# Sequence changes in a nanobody designed against a YCII-related protein

The target was a YCII-related domain-containing protein from the pseudomallei group.

Target sequence: MYVIDIRYTAPLERIDDALERHRAYLQRHFDAGVFVACGPKVPRDGGVILAVRIERDRLDAILETDPFVTEGLVTYTVTEFKTTRVAPGVNLPALPS

Starting nanobody (VHH) sequence, numbered sequentially rather than by an antibody scheme: EVQLVESGGRLVRTGGSLRLSCAASGFTFSDYPMGWFRQAPGKEREVVAAIASLGSETWHADSVKGRFTISRDNAKNTVYLQMNSLKPEDTAVYYCAAMEVTRGEGIKSIYWGQGTQVTVSS

Predicted starting complex, target first:
């Protein structure tokens, strides 16, 4: 499972101008079952995306086409973790312990 | 030195087709995501399409989705924009862009070509 930590490097006005394009990008990967949650940080200086069911090289390719990335508005980091526990009723993949 | 040279822009009629090419040199092309941007007179430059460094993923703006297709040939260091069903609103200078990505930091720099003019007449 991956955590994508997005940090805004442009003014919020430029982020807001690109939001519709970014949301359309996100929706494609939600529909594919790769992105499972996302949203702006609190306070709003970036965002977080949770991704599953994908290899790292494929995830990197997906992130390279994010309008926030291609328009030069953000930086991001990617952390992989093993999902050894998932709460009951949450539809996320878990690794056997 | 990064060099990007666009070609293929010309005058075409509404409903026509056009293929833009961008020849790249001065960097390891297969390490760079590529994009096509456009700027119409009096408007800000906007992203039209983007393609991942290895060509496995693409993105297209909603205004061109289904009509334009970005592709790349990493053996030829070239990125393409196939433009079909052209409309007068597609009239713009089209720019090739190479996006220098630092893994875990996103885009470090964007390198631009000089642009190629596309004009779509009624």
């Amino acid at each position: 499972m991956y955590v994508i930590d997005i940090r805004y490097t442009a003014p919020l006005e430029r982020i807001d101008d690109a939001l519709e394009r970014h949301r359309a990008y996100l929706q494609r990967h939600f529909d594919a079952g790769v992105f499972v949650a996302c949203g702006p940080k609190v306070p709003r200086d970036g965002g977080v995306i949770l991704a599953v069911r994908i290899e790292r090289d494929r995830l990197d390719a997906i992130l390279e086409t994010d309008p926030f990335v291609t328009e030069g508005l953000v930086t991001y980091t990617v952390t992989e973790f093993k999902t050894t526990r998932v709460a009951p009723g949450v539809n996320l993949p878990a690794l056997p312990s | 030195e990064v060099q990007l040279v666009e070609s293929g822009g010309r005058l075409v009629r509404t409903g026509g087709s056009l293929r833009l090419s961008c020849a790249a040199s001065g960097f390891t092309f297969s390490d760079y995501p590529m994009g096509w941007f456009r700027q119409a007179p009096g408007k800000e430059r906007e992203v039209v399409a983007a393609i991942a460094s290895l060509g496995s993923e693409t993105w297209h703006a909603d205004s061109v989705k289904g009509r334009f297709t970005i592709s790349r040939d990493n053996a030829k260091n070239t990125v393409y924009l196939q433009m079909n069903s052209l409309k007068p609103e597609d009239t713009a200078v089209y720019y090739c862009a190479a996006m220098e990505v630092t893994r875990g930091e996103g885009i470090k720099s964007i390198y631009w070509g000089q642009g190629t003019q596309v004009t779509v007449s009624s």

All structures and outcomes described here were predicted by computation, and none was measured.

## Trial 1: I107G

This change removed the branched side chain of Ile107, in the binder's CDR3 loop. The starting design, which served as the parent sequence, could not be placed reliably on the target, so its contacts were unknown. The variant was predicted to bind more weakly. Its placement was also uncertain, leaving no structural explanation.

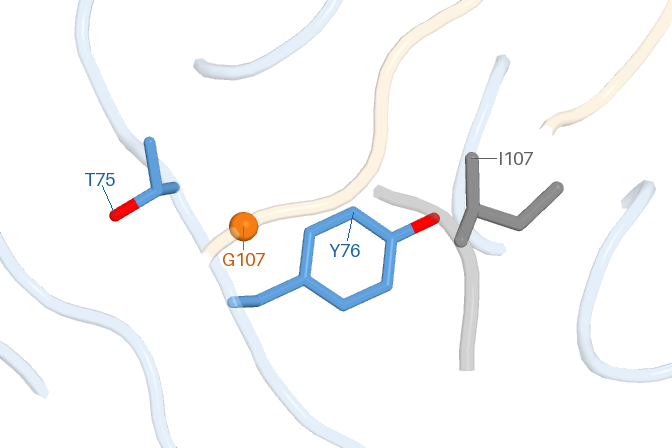
I107G near target Thr75 and Tyr76, with the old binder superimposed on the new pose, the old side chain in gray, the new residue in orange and target residues in blue. These views use one predicted model apiece and draw its polar contacts as dashes; only those that persist from model to model count as bonds in the text.

## Trial 2: S53H

Ser53 in CDR2, which had no assignable partner, was replaced by histidine. Predicted binding was essentially unchanged. Exchanging a hydroxyl for an imidazole ring did not settle the binder on the target, and the parent sequence was retained.

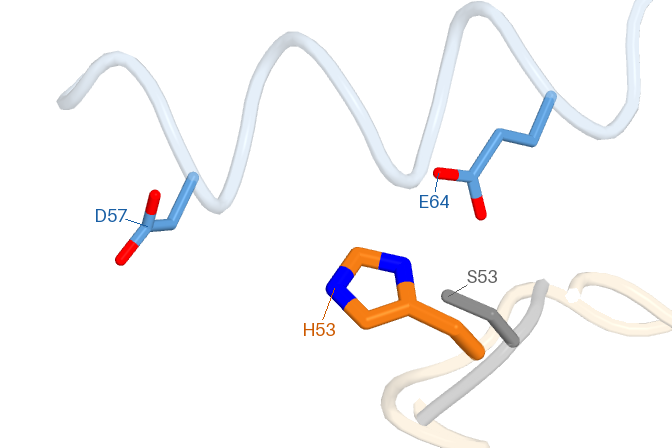
S53H beside target Asp57 and Glu64.

## Trial 3: T58V+R103K+G104R

Thr58 in CDR2 became valine, while Arg103 and Gly104 in CDR3 became lysine and arginine. None had known contacts. The combination underperformed in silico and was set aside. It added positive charge and removed a flexible glycine, but without a dependable complex neither effect could be blamed.

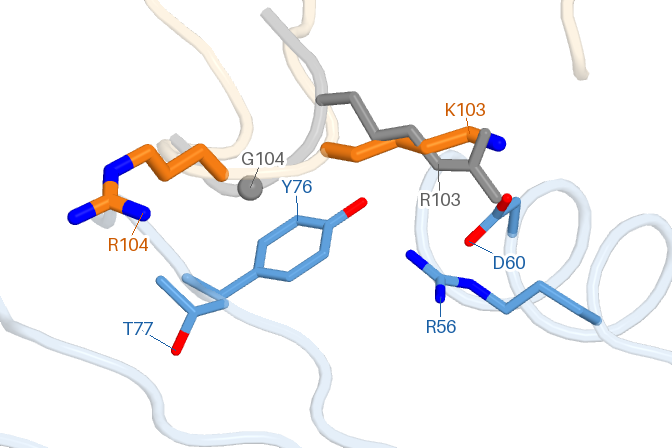
R103K+G104R with target Arg56, Asp60, Tyr76 and Thr77.

## Trial 4: T58I+G106L+I107A

Here binder Thr58 became isoleucine, and hydrophobic bulk in CDR3 shifted from position 107 to 106. The original residues had no established partners. Predicted binding was weaker, so the changes were dropped. The binder's orientation remained unresolved, as did the cause.

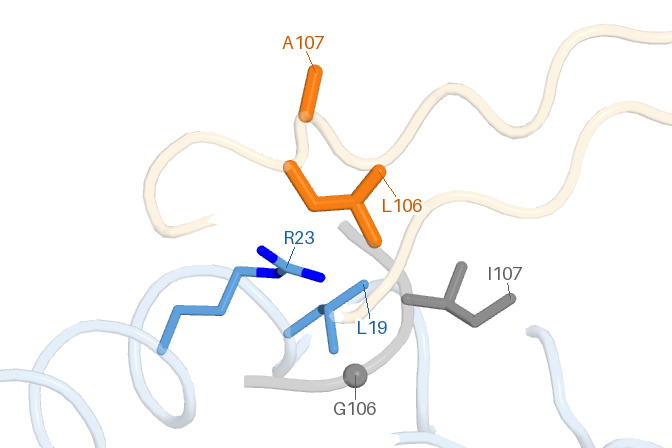
G106L+I107A near target Leu19 and Arg23, with the old binder superimposed on the new pose.

## Trial 5: M99L

Met99, a CDR3 residue whose contacts were undefined, was exchanged for leucine. Although conservative, the change was predicted to weaken binding and was not kept. Branched leucine adapts its shape less readily than methionine, but the model was too uncertain to show whether this mattered.

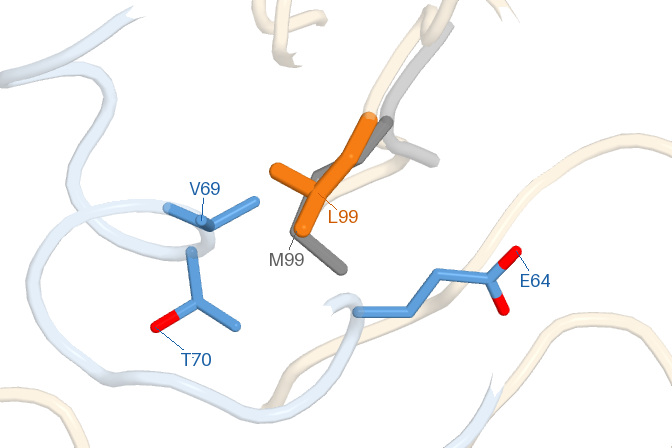
M99L with target Glu64, Val69 and Thr70.

## Trial 6: E57D+T58V+I107F

These changes shortened Glu57 and removed the hydroxyl of Thr58 in CDR2, and put an aromatic ring at CDR3 position 107. What the old residues touched was unknown. The variant was expected to be a weaker binder, and the parent sequence stood. No clear binding mode emerged to separate the three effects.

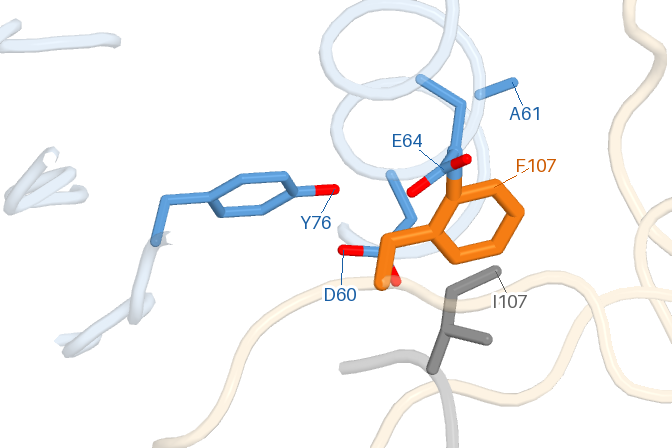
I107F near target Asp60, Ala61, Glu64 and Tyr76, with the old binder superimposed on the new pose.

## Trial 7: V101W+G104D+E105P

In CDR3, Val101, Gly104 and Glu105, all without assigned contacts, became tryptophan, aspartate and proline. This set underperformed in silico and was discarded. Losing glycine and gaining proline could have restricted the loop, although no trustworthy complex was available to support that inference.

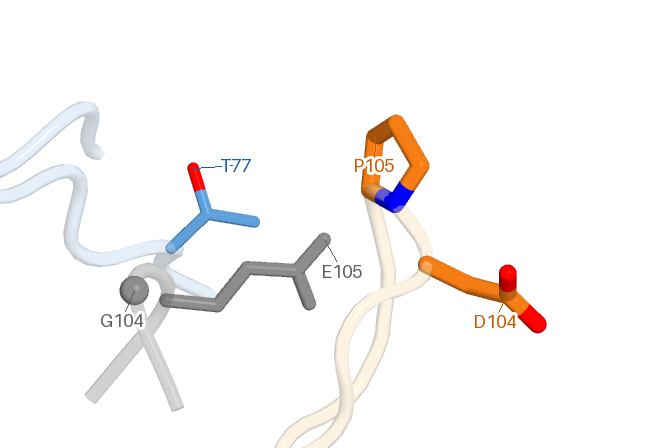
G104D+E105P near target Thr77, with the old binder superimposed on the new pose.

## Trial 8: I110S

Ile110, late in CDR3 and with no known target partner, was changed to the small, polar serine. The resulting nanobody was predicted to bind more weakly, so isoleucine stayed. The variant's position on the target was too doubtful to explain the loss.

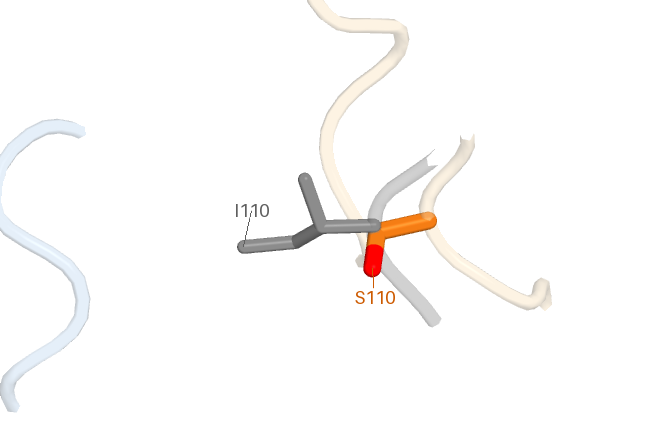
I110S, with the old binder superimposed on the new pose and no target residue near enough to draw.

## Trial 9: S53R

Binder Ser53, still without defined contacts, was replaced by a long, positively charged arginine. Predicted binding was weaker than for the parent sequence, which was retained. No reliable arginine contacts were available to account for this.

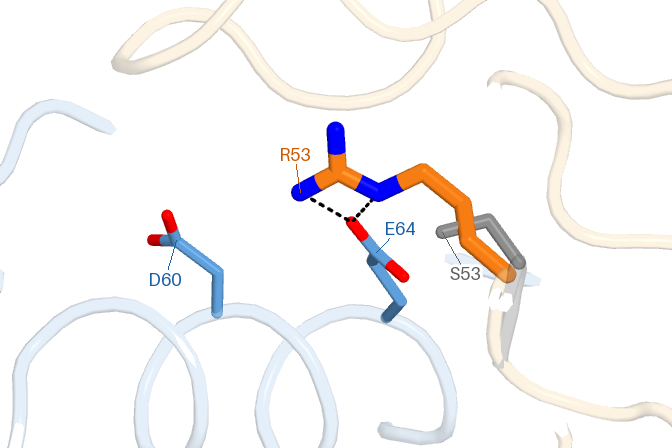
S53R beside target Asp60 and Glu64.

## Trial 10: S109W

Ser109 in CDR3, likewise without an identifiable partner, became tryptophan. The variant was predicted to bind more tightly and became the parent sequence.

The binder now adopted a well-defined position. Trp109 lay against Thr70, in a helical part of the target, and hydrogen-bonded to that residue's backbone. An indole offers both a broad surface and an NH donor, and together these probably supplied an anchor that serine was too small to provide.

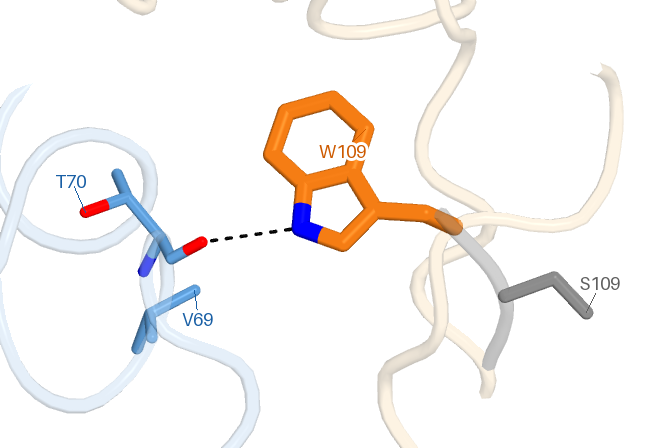
S109W with target Val69 and Thr70.

## Trial 11: I107W

In the new parent sequence, CDR3 Ile107 rested against target Val69, Thr75 and Tyr76. Replacing it with tryptophan was predicted to weaken binding greatly, and the change was rejected. The complex could no longer be modelled with confidence. The space between the target's helix and strand was probably too tight for an indole.

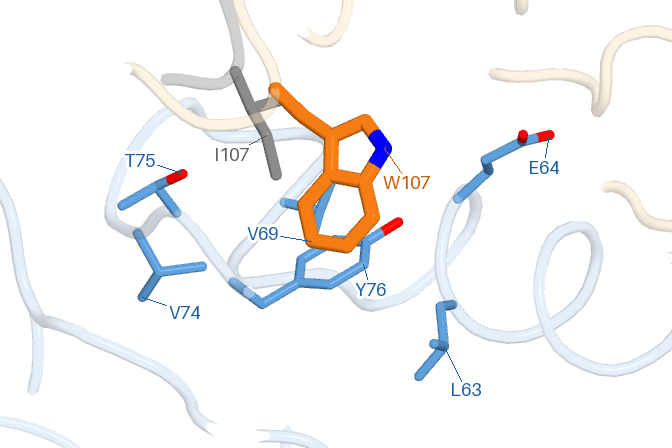
I107W superimposed on the earlier pose, among target Leu63, Glu64, Val69, Val74, Thr75 and Tyr76.

## Trial 12: A52S

Ala52 in CDR2, which contacted target Ala61 and Glu64, gained a hydroxyl by becoming serine. Predicted binding stayed about the same, and alanine was kept.

Ser52 still touched Ala61 but no longer Glu64. Binder Ser56 also lost its hydrogen bond to target Arg58, and binder Glu57 its salt bridge to the same residue. The contacts did not explain why these losses made so little difference.

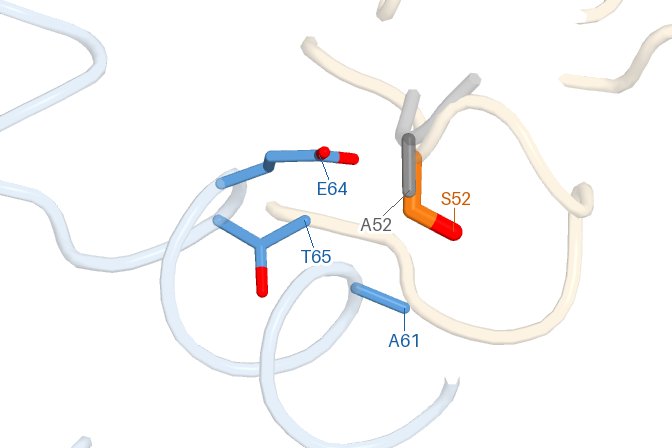
A52S with target Ala61, Glu64 and Thr65.

## Trial 13: S53H

Histidine was tried again at binder position 53, now with Trp109 present. Ser53 hydrogen-bonded to target Glu64 through both side chain and backbone. The variant outperformed the parent sequence in silico and replaced it.

His53 preserved those bonds, lay against Glu64 and added a hydrogen bond to target Asp57. The imidazole apparently bridged acidic residues that serine could not span. The same change had been neutral in trial 2, suggesting that its value depended on the binder already being held in place.

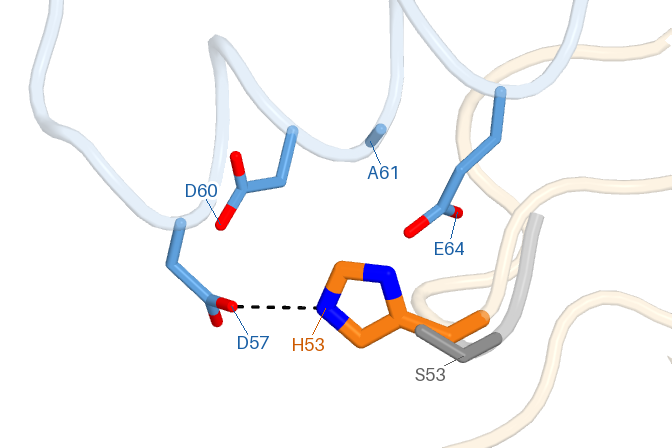
S53H with target Asp57, Asp60, Ala61 and Glu64.

## Trial 14: H53Y

Binder His53, which linked target Asp57 and Glu64, was exchanged for tyrosine. This variant was expected to be a much weaker binder, so histidine remained. The defined binding mode disappeared. Tyrosine is longer and lacks the ring nitrogens, so it probably could not reproduce histidine's hydrogen bonds in the same space.

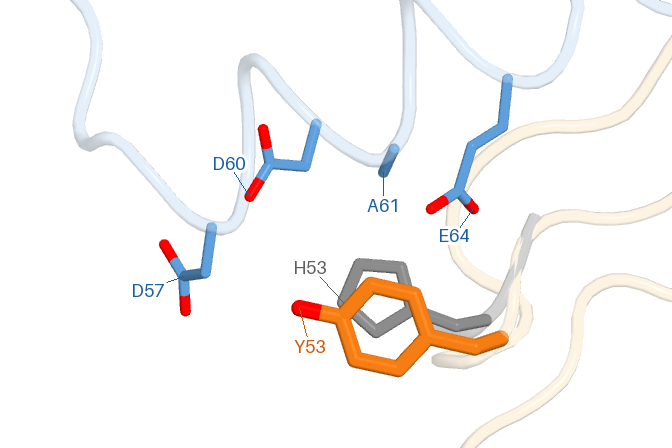
H53Y with target Asp57, Asp60, Ala61 and Glu64.

## Trial 15: P33H

Pro33 in CDR1 sat against target Glu64 and was changed to histidine. Predicted binding was far weaker, and proline was retained. No dependable placement survived. The larger ring may have crowded the contacts around Glu64, or the loop may have needed proline's rigidity.

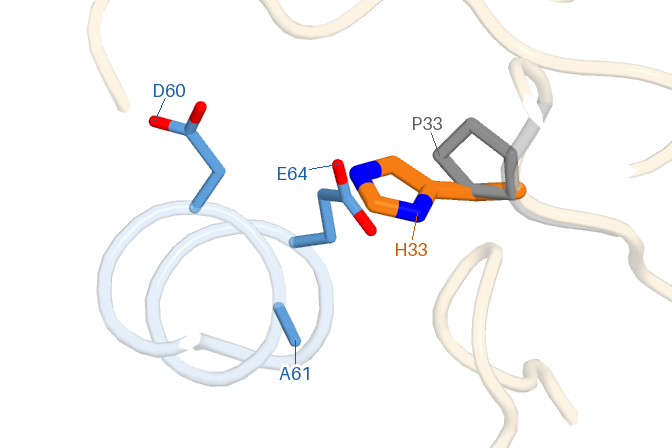
P33H superimposed on the earlier pose, near target Asp60, Ala61 and Glu64.

## Trial 16: L54S

Leu54 in CDR2, which leaned on target Asp57, became serine. The change was predicted to strengthen binding and was carried forward.

Ser54 only grazed target Asp57 and Ala61, and a backbone hydrogen bond from binder Gly106 to target Thr75 was lost, so the contacts alone did not explain the gain. One possibility is that a small polar residue left the aspartate better hydrated than leucine did.

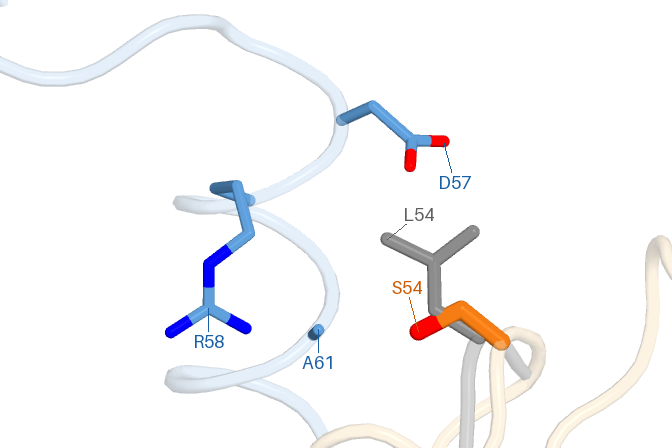
L54S with target Asp57, Arg58 and Ala61.

## Trial 17: V101K+G104L+I107G

Three CDR3 residues changed together. Val101 had made slight contact with target Tyr76, and Gly104 with Tyr76 and Thr77, while Ile107 had rested on Val69, Thr75 and Tyr76. The variant was predicted to bind much more tightly and became the parent sequence.

The new residues themselves touched little. Lys101 had no consistent partner, Leu104 brushed target Thr77, and Gly107 skimmed target Val69, Val74, Thr75 and Tyr76. However, the unchanged binder Thr102 now pressed against target Asp60 and hydrogen-bonded to Glu64 and Tyr76, suggesting that the loop had settled differently. No single change could be credited, and I107G alone had underperformed in the starting design.

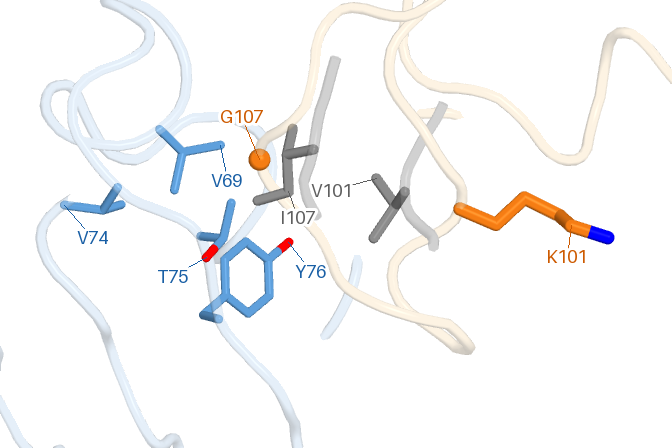
V101K+I107G with target Val69, Val74, Thr75 and Tyr76.

## Trial 18: A50K+T102L+E105R

Ala50 in CDR2, which touched target Thr70, became lysine. In CDR3, Thr102, the partner of target Asp60, Glu64 and Tyr76, became leucine. Binder Glu105, which formed a salt bridge with target Arg7, hydrogen-bonded to Thr75 and lay against Thr75 and Thr77, became arginine. The combination underperformed severely in silico and was rejected.

The binder no longer had a reliable position. Lysine may have been too large, leucine could not make threonine's side-chain hydrogen bonds, and arginine may have repelled Arg7. The trial did not distinguish these explanations.

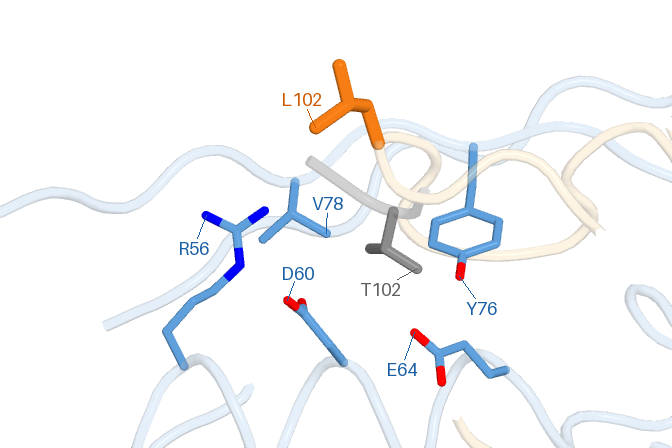
T102L superimposed on the earlier pose, near target Arg56, Asp60, Glu64, Tyr76 and Val78.

## The design with S53H+L54S+V101K+G104L+I107G+S109W

The best design overall came from trial 17 and retained the changes from trials 10, 13 and 16. Its interface was modelled with confidence, and it was predicted to bind far more tightly than the starting design.

Final sequence: EVQLVESGGRLVRTGGSLRLSCAASGFTFSDYPMGWFRQAPGKEREVVAAIAHSGSETWHADSVKGRFTISRDNAKNTVYLQMNSLKPEDTAVYYCAAMEKTRLEGGKWIYWGQGTQVTVSS

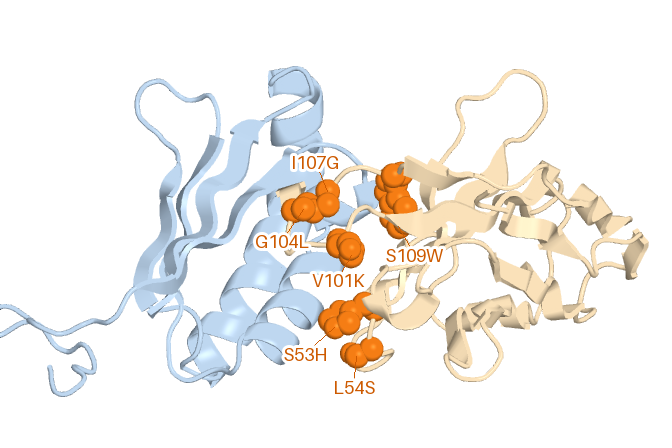
The whole final complex, with the target in pale blue, the binder in pale orange and side chains that differ from the start as orange spheres.

## What the predictions favored for this target

Along the target's acidic helical face, formed by Asp57, Asp60 and Glu64, the predictions favored compact hydrogen-bonding side chains. Binder His53 joined Asp57 to Glu64, and binder Thr102 joined Glu64 to Tyr76. Pro33 and Ala52 of the binder fitted closely against this helix, and serine was preferred to leucine at position 54. Binder Ser56 and Glu57 engaged target Arg58, although losing those bonds in trial 12 made little difference.

Around target Val69, Thr70 and Glu71, the favored surface was largely nonpolar. Binder Trp109 had the clearest support, since it alone produced a defined complex, and Val47, Ala50, Trp59 and Met99 completed the binder's side of this patch.

Along the target's strands, binder Glu105 supplied an acidic partner for Arg7 and a hydrogen bond to Thr75, while binder Gly106 paired backbone to backbone with Tyr76. Glycine at 107 was favored only in a design that also carried Lys101 and Leu104.

The predictions argued most strongly against tryptophan at 107, tyrosine at 53, histidine at 33 and the combination A50K+T102L+E105R. They favored one large added anchor at 109, with modestly sized, chemically matched residues where the fit was already close.